Side-chain requirements of a minibinder against a tRNA methyltransferase

The binder covers a largely helical surface of tRNA (cytidine(34)-2'-O)-methyltransferase from Alphaproteobacteria, where hydrophobic side chains lie among polar groups and several arginines. It is a 91-residue minibinder that faces this surface mainly with its first and third helices. Every structure and binding effect described here is predicted by computation, and none is measured.

The target sequence, possibly one domain of the enzyme, is MNLVLFQPEIPQNTGAIIRLCSCLSVPMEIIEPCGFIMGDKRIKRVAMDYKMKNEIIRHKSWEAFYEKKRQSNKRLILFTTKVKKSFRDFNFINEDLLLFGNESSGVPERVRDKVDESVTIPIAKDARSLNISMSVAIGVSEAMRQIEAK

The starting binder is GKFEKYDFKSALDFIEKFVEAANDFEEALKKKDAKEVAKLLKKLGSQALSFIKQDKDKEYNNYAKAGFMVILGQLRFDPELAEAVLKLLNQ

Predicted complex (target, then binder):
Amino acid sequence: MNLVLFQPEIPQNTGAIIRLCSCLSVPMEIIEPCGFIMGDKRIKRVAMDYKMKNEIIRHKSWEAFYEKKRQSNKRLILFTTKVKKSFRDFNFINEDLLLFGNESSGVPERVRDKVDESVTIPIAKDARSLNISMSVAIGVSEAMRQIEAK
Amino acid sequence: GKFEKYDFKSALDFIEKFVEAANDFEEALKKKDAKEVAKLLKKLGSQALSFIKQDKDKEYNNYAKAGFMVILGQLRFDPELAEAVLKLLNQ
Repeated sequence: MNLVLFQPEIPQNTGAIIRLCSCLSVPMEIIEPCGFIMGDKRIKRVAMDYKMKNEIIRHKSWEAFYEKKRQSNKRLILFTTKVKKSFRDFNFINEDLLLFGNESSGVPERVRDKVDESVTIPIAKDARSLNISMSVAIGVSEAMRQIEAK
Repeated sequence: GKFEKYDFKSALDFIEKFVEAANDFEEALKKKDAKEVAKLLKKLGSQALSFIKQDKDKEYNNYAKAGFMVILGQLRFDPELAEAVLKLLNQ
């Protein structure tokens, strides 16, 4: 199971996610362009720690990523607030690519129309929105919980 | 009930409370307020440990662990602030 970030905008969130994936040994992919430079010293420092275990796969565009996905046996699972299906009710497998949208806009409709499945992390309506790094932590933890139980 | 506090609903309840404190933590990070960051880090750590202790089957404790790893990762993205916070916590 791999984590995929769609055009992340805030380097602090991406940095936290890189460290999380390093600690959990979760392969990570980024769909460019980002709202920051991957050469940023803060990102490079964290990415060097990750690189000791695995390489962050960088895709120049959504189209480049999607072409590779189409040629694989992997499923593209979008985490979004725009659906009612809870991630609790979804059966995650090792071939899953867990897709999270950027901080300001999530993913565009053309991306949502191409994913294999969409799920939500259900929180109360009056709760504050989930930060992307927290959303990733929760989604990856549930997917790992299910996959490790098999 | 006590038998239900280790289920998925309990994990969601933890997430909602943790997010409120995590939002305050993010604001303190932006202000570089090391004292407030240290205070909120203790609060978030206490919330995470409380949930892990209540999760007798250990089924959902990764939610709290991963959530707290993210909090630490956000702090460690600013090494100067992280060092100041660690000094306050070691007093």

Each variant is built on and compared with the reference, the best design up to that point, which is initially the starting binder.

Substituting L to M at position 12, in the first helix, strengthens the modelled interface. Leucine rests on the target's P122, whereas methionine also reaches F87. Its longer, flexible chain plausibly bridges these nonpolar rings better, and the variant becomes the reference.

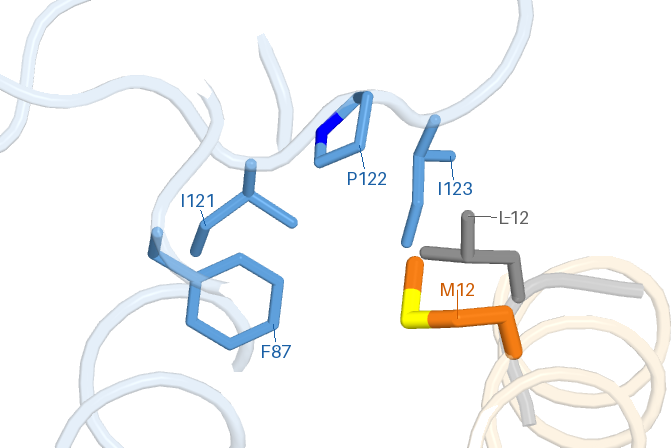
L to M at position 12 near the target's F87 and P122, with the old side chain gray, the new one orange and target residues blue. The close-ups each come from a single predicted structure, whose polar contacts are dashed; the description keeps to bonds found in a majority of the models.

Relative to the reference, Y to H at position 63, in the third helix, probably binds far worse. Tyrosine lies against the target's S141 and E142 and hydrogen-bonds to the latter. The smaller histidine may fit poorly in this background, but no reliable pose emerges to show why, and tyrosine stays.

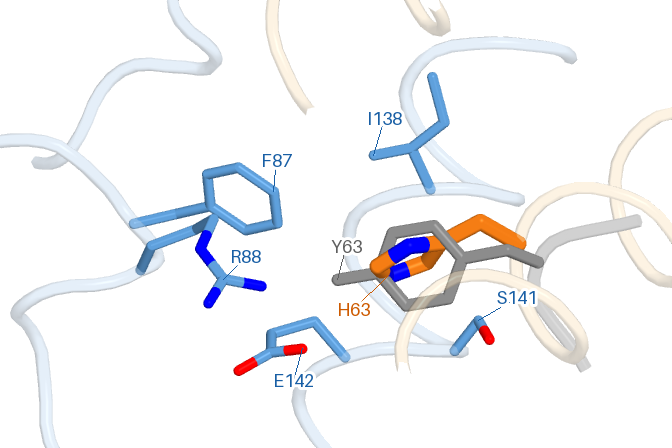
Y to H at position 63, with the target's I138, S141 and E142.

The next variant carries V to W at position 70, also in the third helix, and its predicted binding is much weaker. Valine nestles among the target's L20, S133, M134 and A137, where an indole ring probably has no room. The complex cannot be modelled with confidence, and the substitution is discarded.

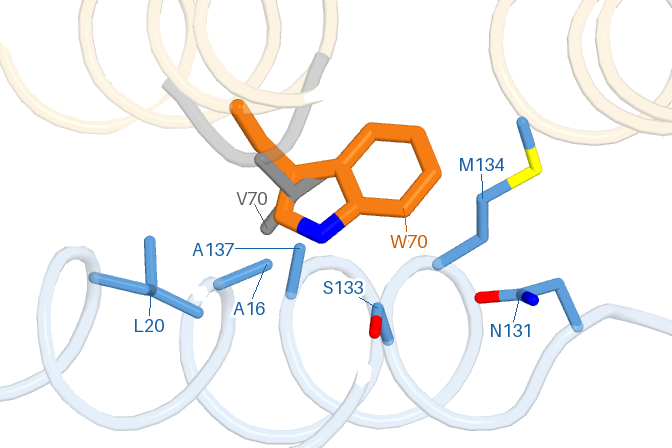
V to W at position 70, with the target's L20, S133, M134 and A137.

Together, E to R at position 16, E to L at position 59 and F to L at position 77 greatly reduce computed affinity. In the reference, the binder's E16 only grazes the target, its loop residue E59 forms a salt bridge with the target's R145, and its F77, in the third helix, contacts the target's P11, Q12, R42 and I43. Losing the charge pair or the ring could matter, but without a credible pose the causes remain entangled. None of these substitutions is kept.

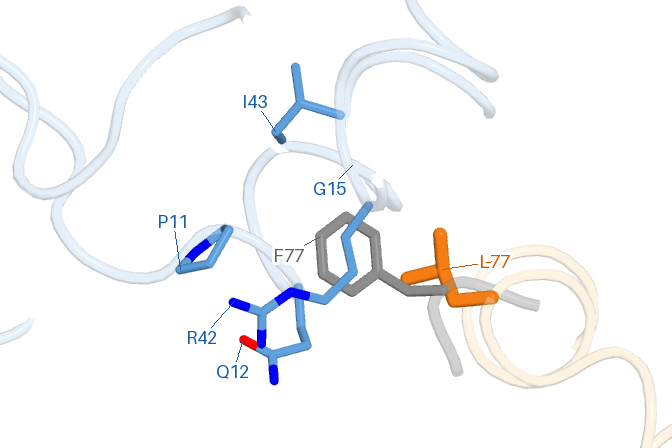
F to L at position 77, with the target's P11, Q12, R42 and I43.

There is reason to expect that combining I to V at position 15, E to H at position 59 and I to N at position 71 makes binding far weaker. The original isoleucines cover the target's I138 and M134, respectively. Shortening one and making the other polar may erode hydrophobic packing, while the glutamate's charge is also lost. No dependable pose separates these effects, and the reference stands.

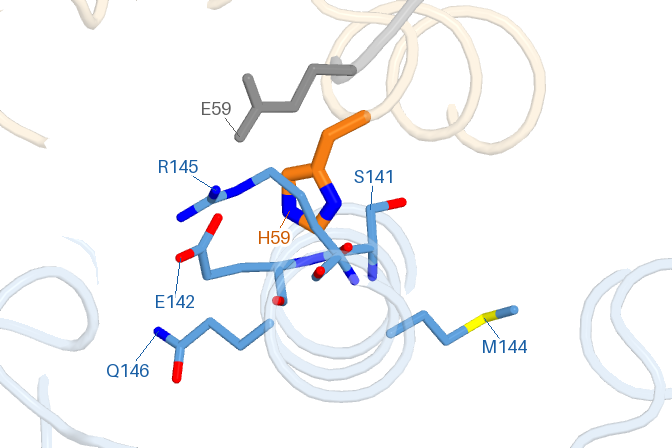
E to H at position 59 near the target's R145, with the variant laid onto the earlier design's pose.

With F to L at position 18, A to E at position 22 and E to R at position 26, all in the first helix, the model gives a much weaker interface. Leucine still touches the target's M134, but the new glutamate brings a charge against that nonpolar residue and N131. Arginine contacts the target's N131 without the former hydrogen bond. Either change could be costly, and a new contact between the binder's K65 and the target's L24 evidently does not compensate. The variant is dropped.

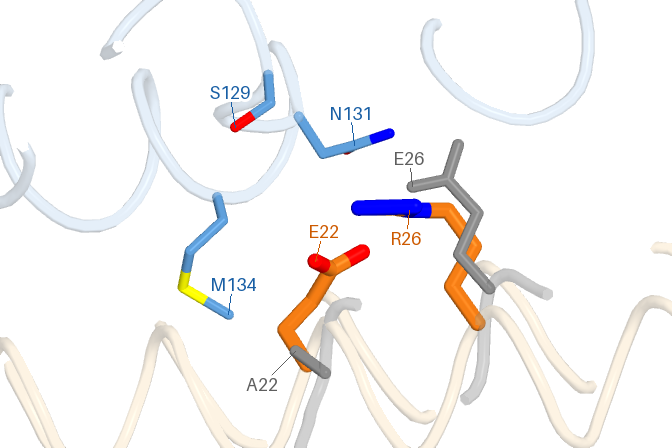
A to E at position 22 and E to R at position 26, with the target's N131 and M134.

Against the reference, Q to T at position 74, in the third helix, is likely to bind far worse. Glutamine hydrogen-bonds to the target's N13, N131 and S133. Threonine, though polar, is presumably too short to span this network, and it yields no trustworthy pose. Glutamine is retained.

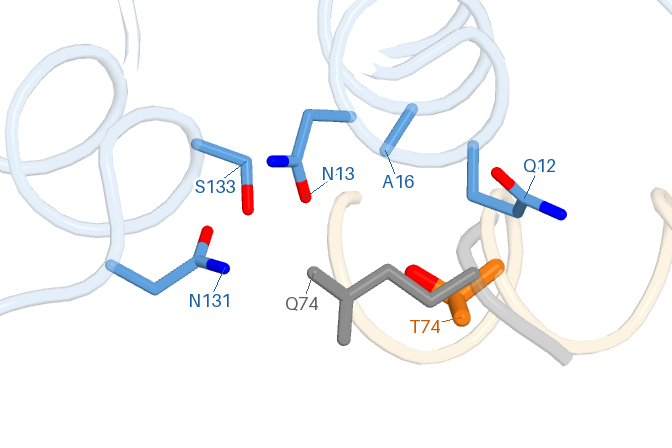
Q to T at position 74, with the target's N13, N131 and S133.

For I to Y at position 15, predicted binding is weaker than that of the reference. Both side chains lean on the target's I138, so the contacts do not explain the loss, although a rigid ring may fit less comfortably. Isoleucine stays.

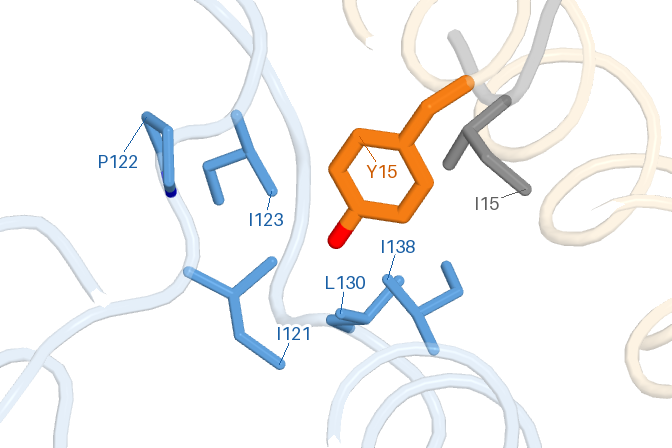
I to Y at position 15, with the target's I123, L130 and I138.

In the modelled complex, F to M at position 18 with E to V at position 59 sharply lowers affinity. Methionine only brushes the target's M134, against which phenylalanine packs, and valine touches the target's R145 without a salt bridge. The binder's Y60 also leaves R145, and the backbone of its N62 loses a hydrogen bond to the target's S141. The interface appears to loosen at both sites, and neither substitution is kept.

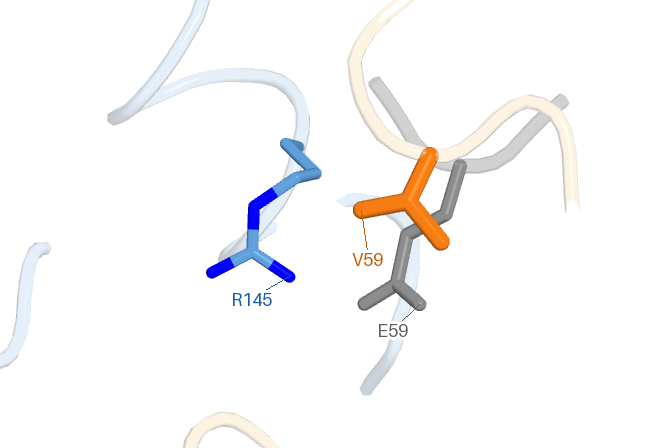
E to V at position 59, with the target's R145.

Pairing V to R at position 19 with F to Y at position 77 is expected to make binding much weaker. The first substitution puts a long, charged chain where valine meets the target's nonpolar L130, and the second adds a hydroxyl to the ring lodged by the target's P11 and I43. Either may be hard to bury, but no convincing pose distinguishes them, and both are set aside.

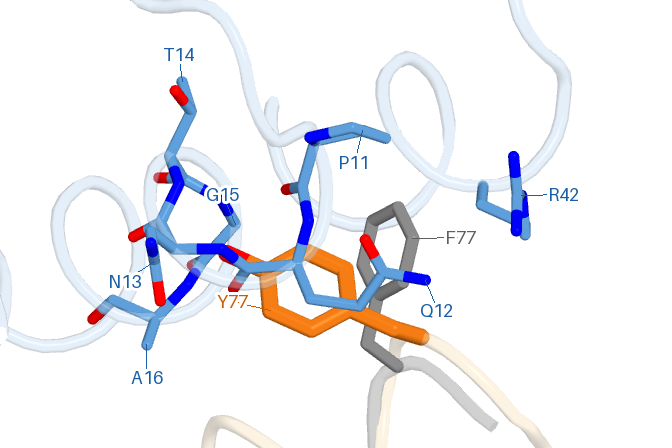
F to Y at position 77 near the target's P11, Q12 and R42, with the variant laid onto the earlier design's pose.

According to the model, F to V at position 77 alone greatly weakens the interface. Valine still touches the target's Q12 and R42 but no longer reaches P11 or I43. The binder's Q74 also loses its hydrogen bonds to the target's N13 and N131, and its V70 leaves the target's A137. The ring thus seems both to fill its own site and to seat the third helix, and it is retained.

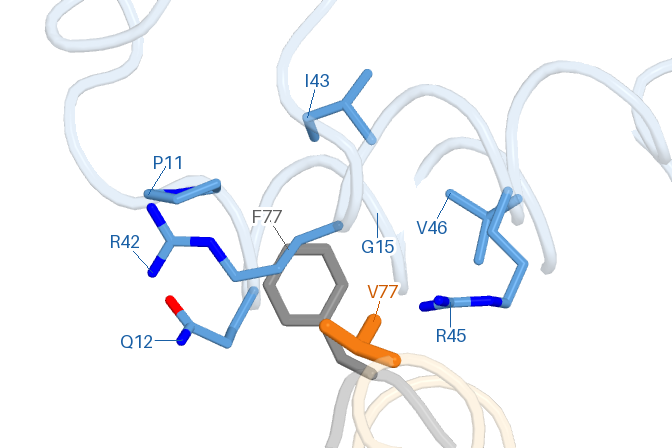
F to V at position 77, with the target's P11, Q12, R42 and I43.

Compared with the reference, M to L at position 69 with V to A at position 70 probably binds far worse. Methionine lies on the target's L20 and C23, beside the patch that valine fills. Shorter side chains may leave gaps here, though the pose is too uncertain to confirm this. The reference is unchanged.

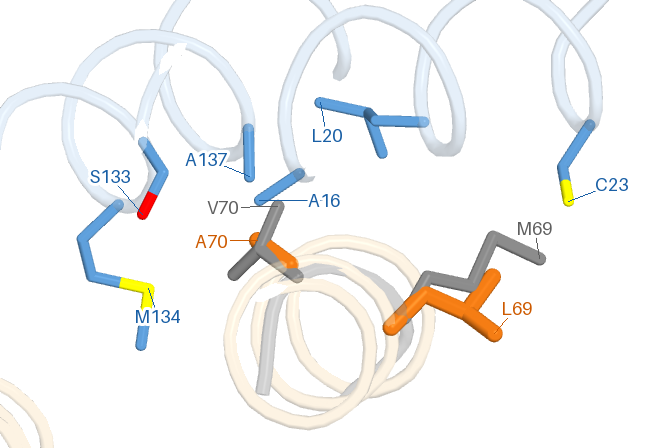
M to L at position 69 and V to A at position 70, with the target's L20, C23, M134 and A137.

Another variant combines F to Y at position 8, in a loop, with N to L at position 62, in the third helix, and its computed binding is stronger. Tyrosine keeps the contact with the target's R88 but gives up F87. Leucine preserves the backbone hydrogen bond to the target's S141 and adds packing against S141 and M144. That nonpolar contact is a plausible source of the gain, although it is not tested alone. Both substitutions enter the reference.

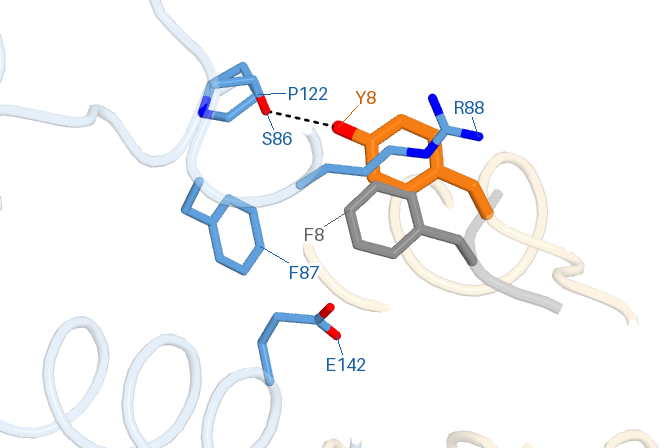
F to Y at position 8, with the target's F87 and R88.

Taken together, A to L at position 22 and E to D at position 26 bring a large drop in predicted affinity. Leucine packs against the target's M134 and I138, where alanine only skims M134, but the shorter aspartate loses the hydrogen bond to the target's N131. The binder shifts, and its M12 leaves the target's F87 and P122 for R88. Added packing apparently does not repay this displacement, and the pair is rejected.

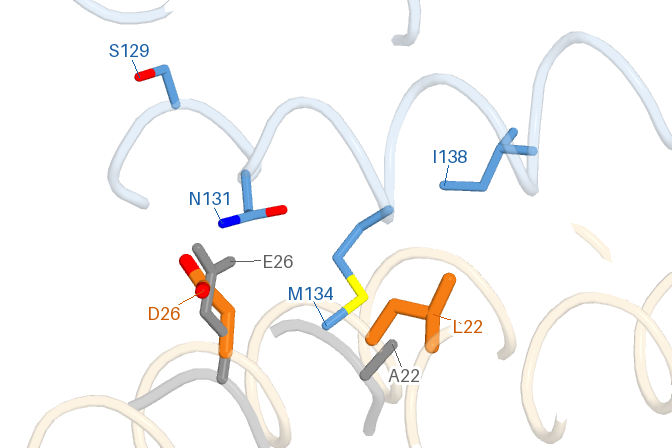
A to L at position 22 and E to D at position 26 near the target's N131, M134 and I138, with the old binder laid onto the new pose.

Changing G to M at position 67, in the third helix, is expected to make binding stronger. Glycine hardly meets the target, whereas methionine settles onto its M134 and I138. The binder's Y63 also gains contact with the target's I138, though its V70 loses A137. Methionine probably fills a hydrophobic gap, and it suits a helix better than glycine. This variant becomes the reference.

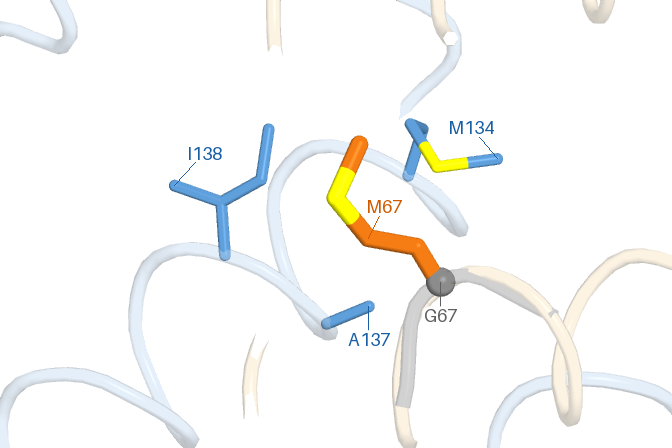
G to M at position 67, with the target's M134, A137 and I138.

The model indicates that D to K at position 7, A to F at position 22 and Y to H at position 63 jointly strengthen the interface. Position 7, in a loop, has no lasting target contact with either residue. Phenylalanine lies against the target's N131 and M134, with the binder's E26 still in place. Histidine gives up the target's I138 but reaches R145 and hydrogen-bonds to both the side chain and backbone of E142. Since histidine fares badly alone in an earlier reference, its effect may depend on its neighbours, or the other substitutions may outweigh a cost. All are carried forward.

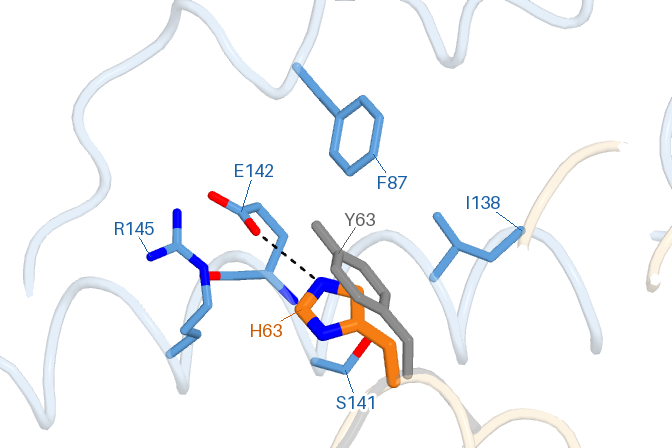
Y to H at position 63, with the target's I138, S141, E142 and R145.

Relative to this reference, R to T at position 76, in the third helix, probably binds about equally well. Arginine lies against the target's like-charged R19, while threonine makes only glancing contact with the target's R19 and R45. Relieved repulsion may offset lost packing, and the reference is kept.

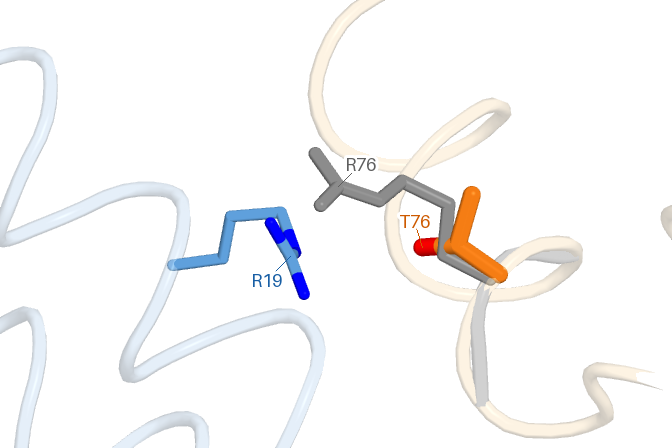
R to T at position 76, with the target's R19.

With E to K at position 59 and R to E at position 76, predicted binding is on par with that of the reference. Lysine forfeits the salt bridge to the target's R145, while the new glutamate forms one with the target's R19. The effects may cancel, or neither charge pair may contribute much. The substitutions are not adopted.

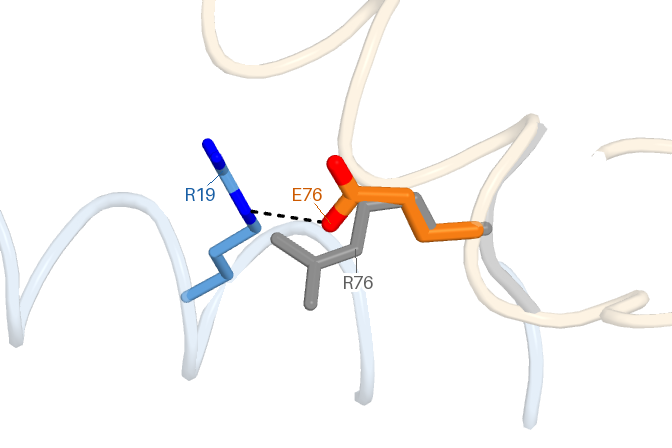
R to E at position 76, with the target's R19.

The best design overall carries K7, Y8, M12, F22, L62, H63 and M67. It has a confidently modelled interface and is predicted to bind far better than the starting binder.

Its sequence is GKFEKYKYKSAMDFIEKFVEAFNDFEEALKKKDAKEVAKLLKKLGSQALSFIKQDKDKEYNLHAKAMFMVILGQLRFDPELAEAVLKLLNQ

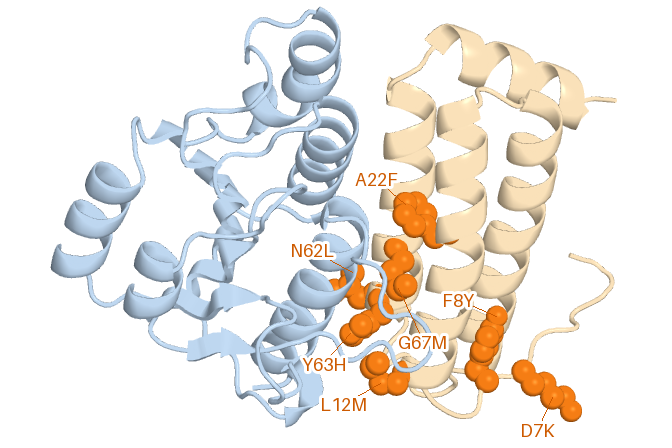
The final complex, with the target pale blue, the binder pale orange and side chains that differ from the start as orange spheres.

The predictions favor a binder that covers this target's nonpolar surface with closely fitted side chains. Single substitutions support methionine at position 12, by the target's F87 and P122, and at position 67, on its M134 and I138. They also favor keeping isoleucine at position 15, compact valine at position 70, phenylalanine at position 77, and glutamine at position 74, long enough to bond with the target's N13 and S133. Evidence from combined substitutions is less direct, but favors phenylalanine at positions 18 and 22, valine at 19, leucine at 62, methionine at 69, isoleucine at 71, and glutamate at 26 for the target's N131. Histidine at position 63 is supported only in the later background. Charge appears negotiable at position 76, and perhaps at 59 when the two change together. The predictions argue against bulky rings at positions 15 and 70, shorter side chains at 74 and 77, and, more tentatively, charges placed against the target's L130 and M134.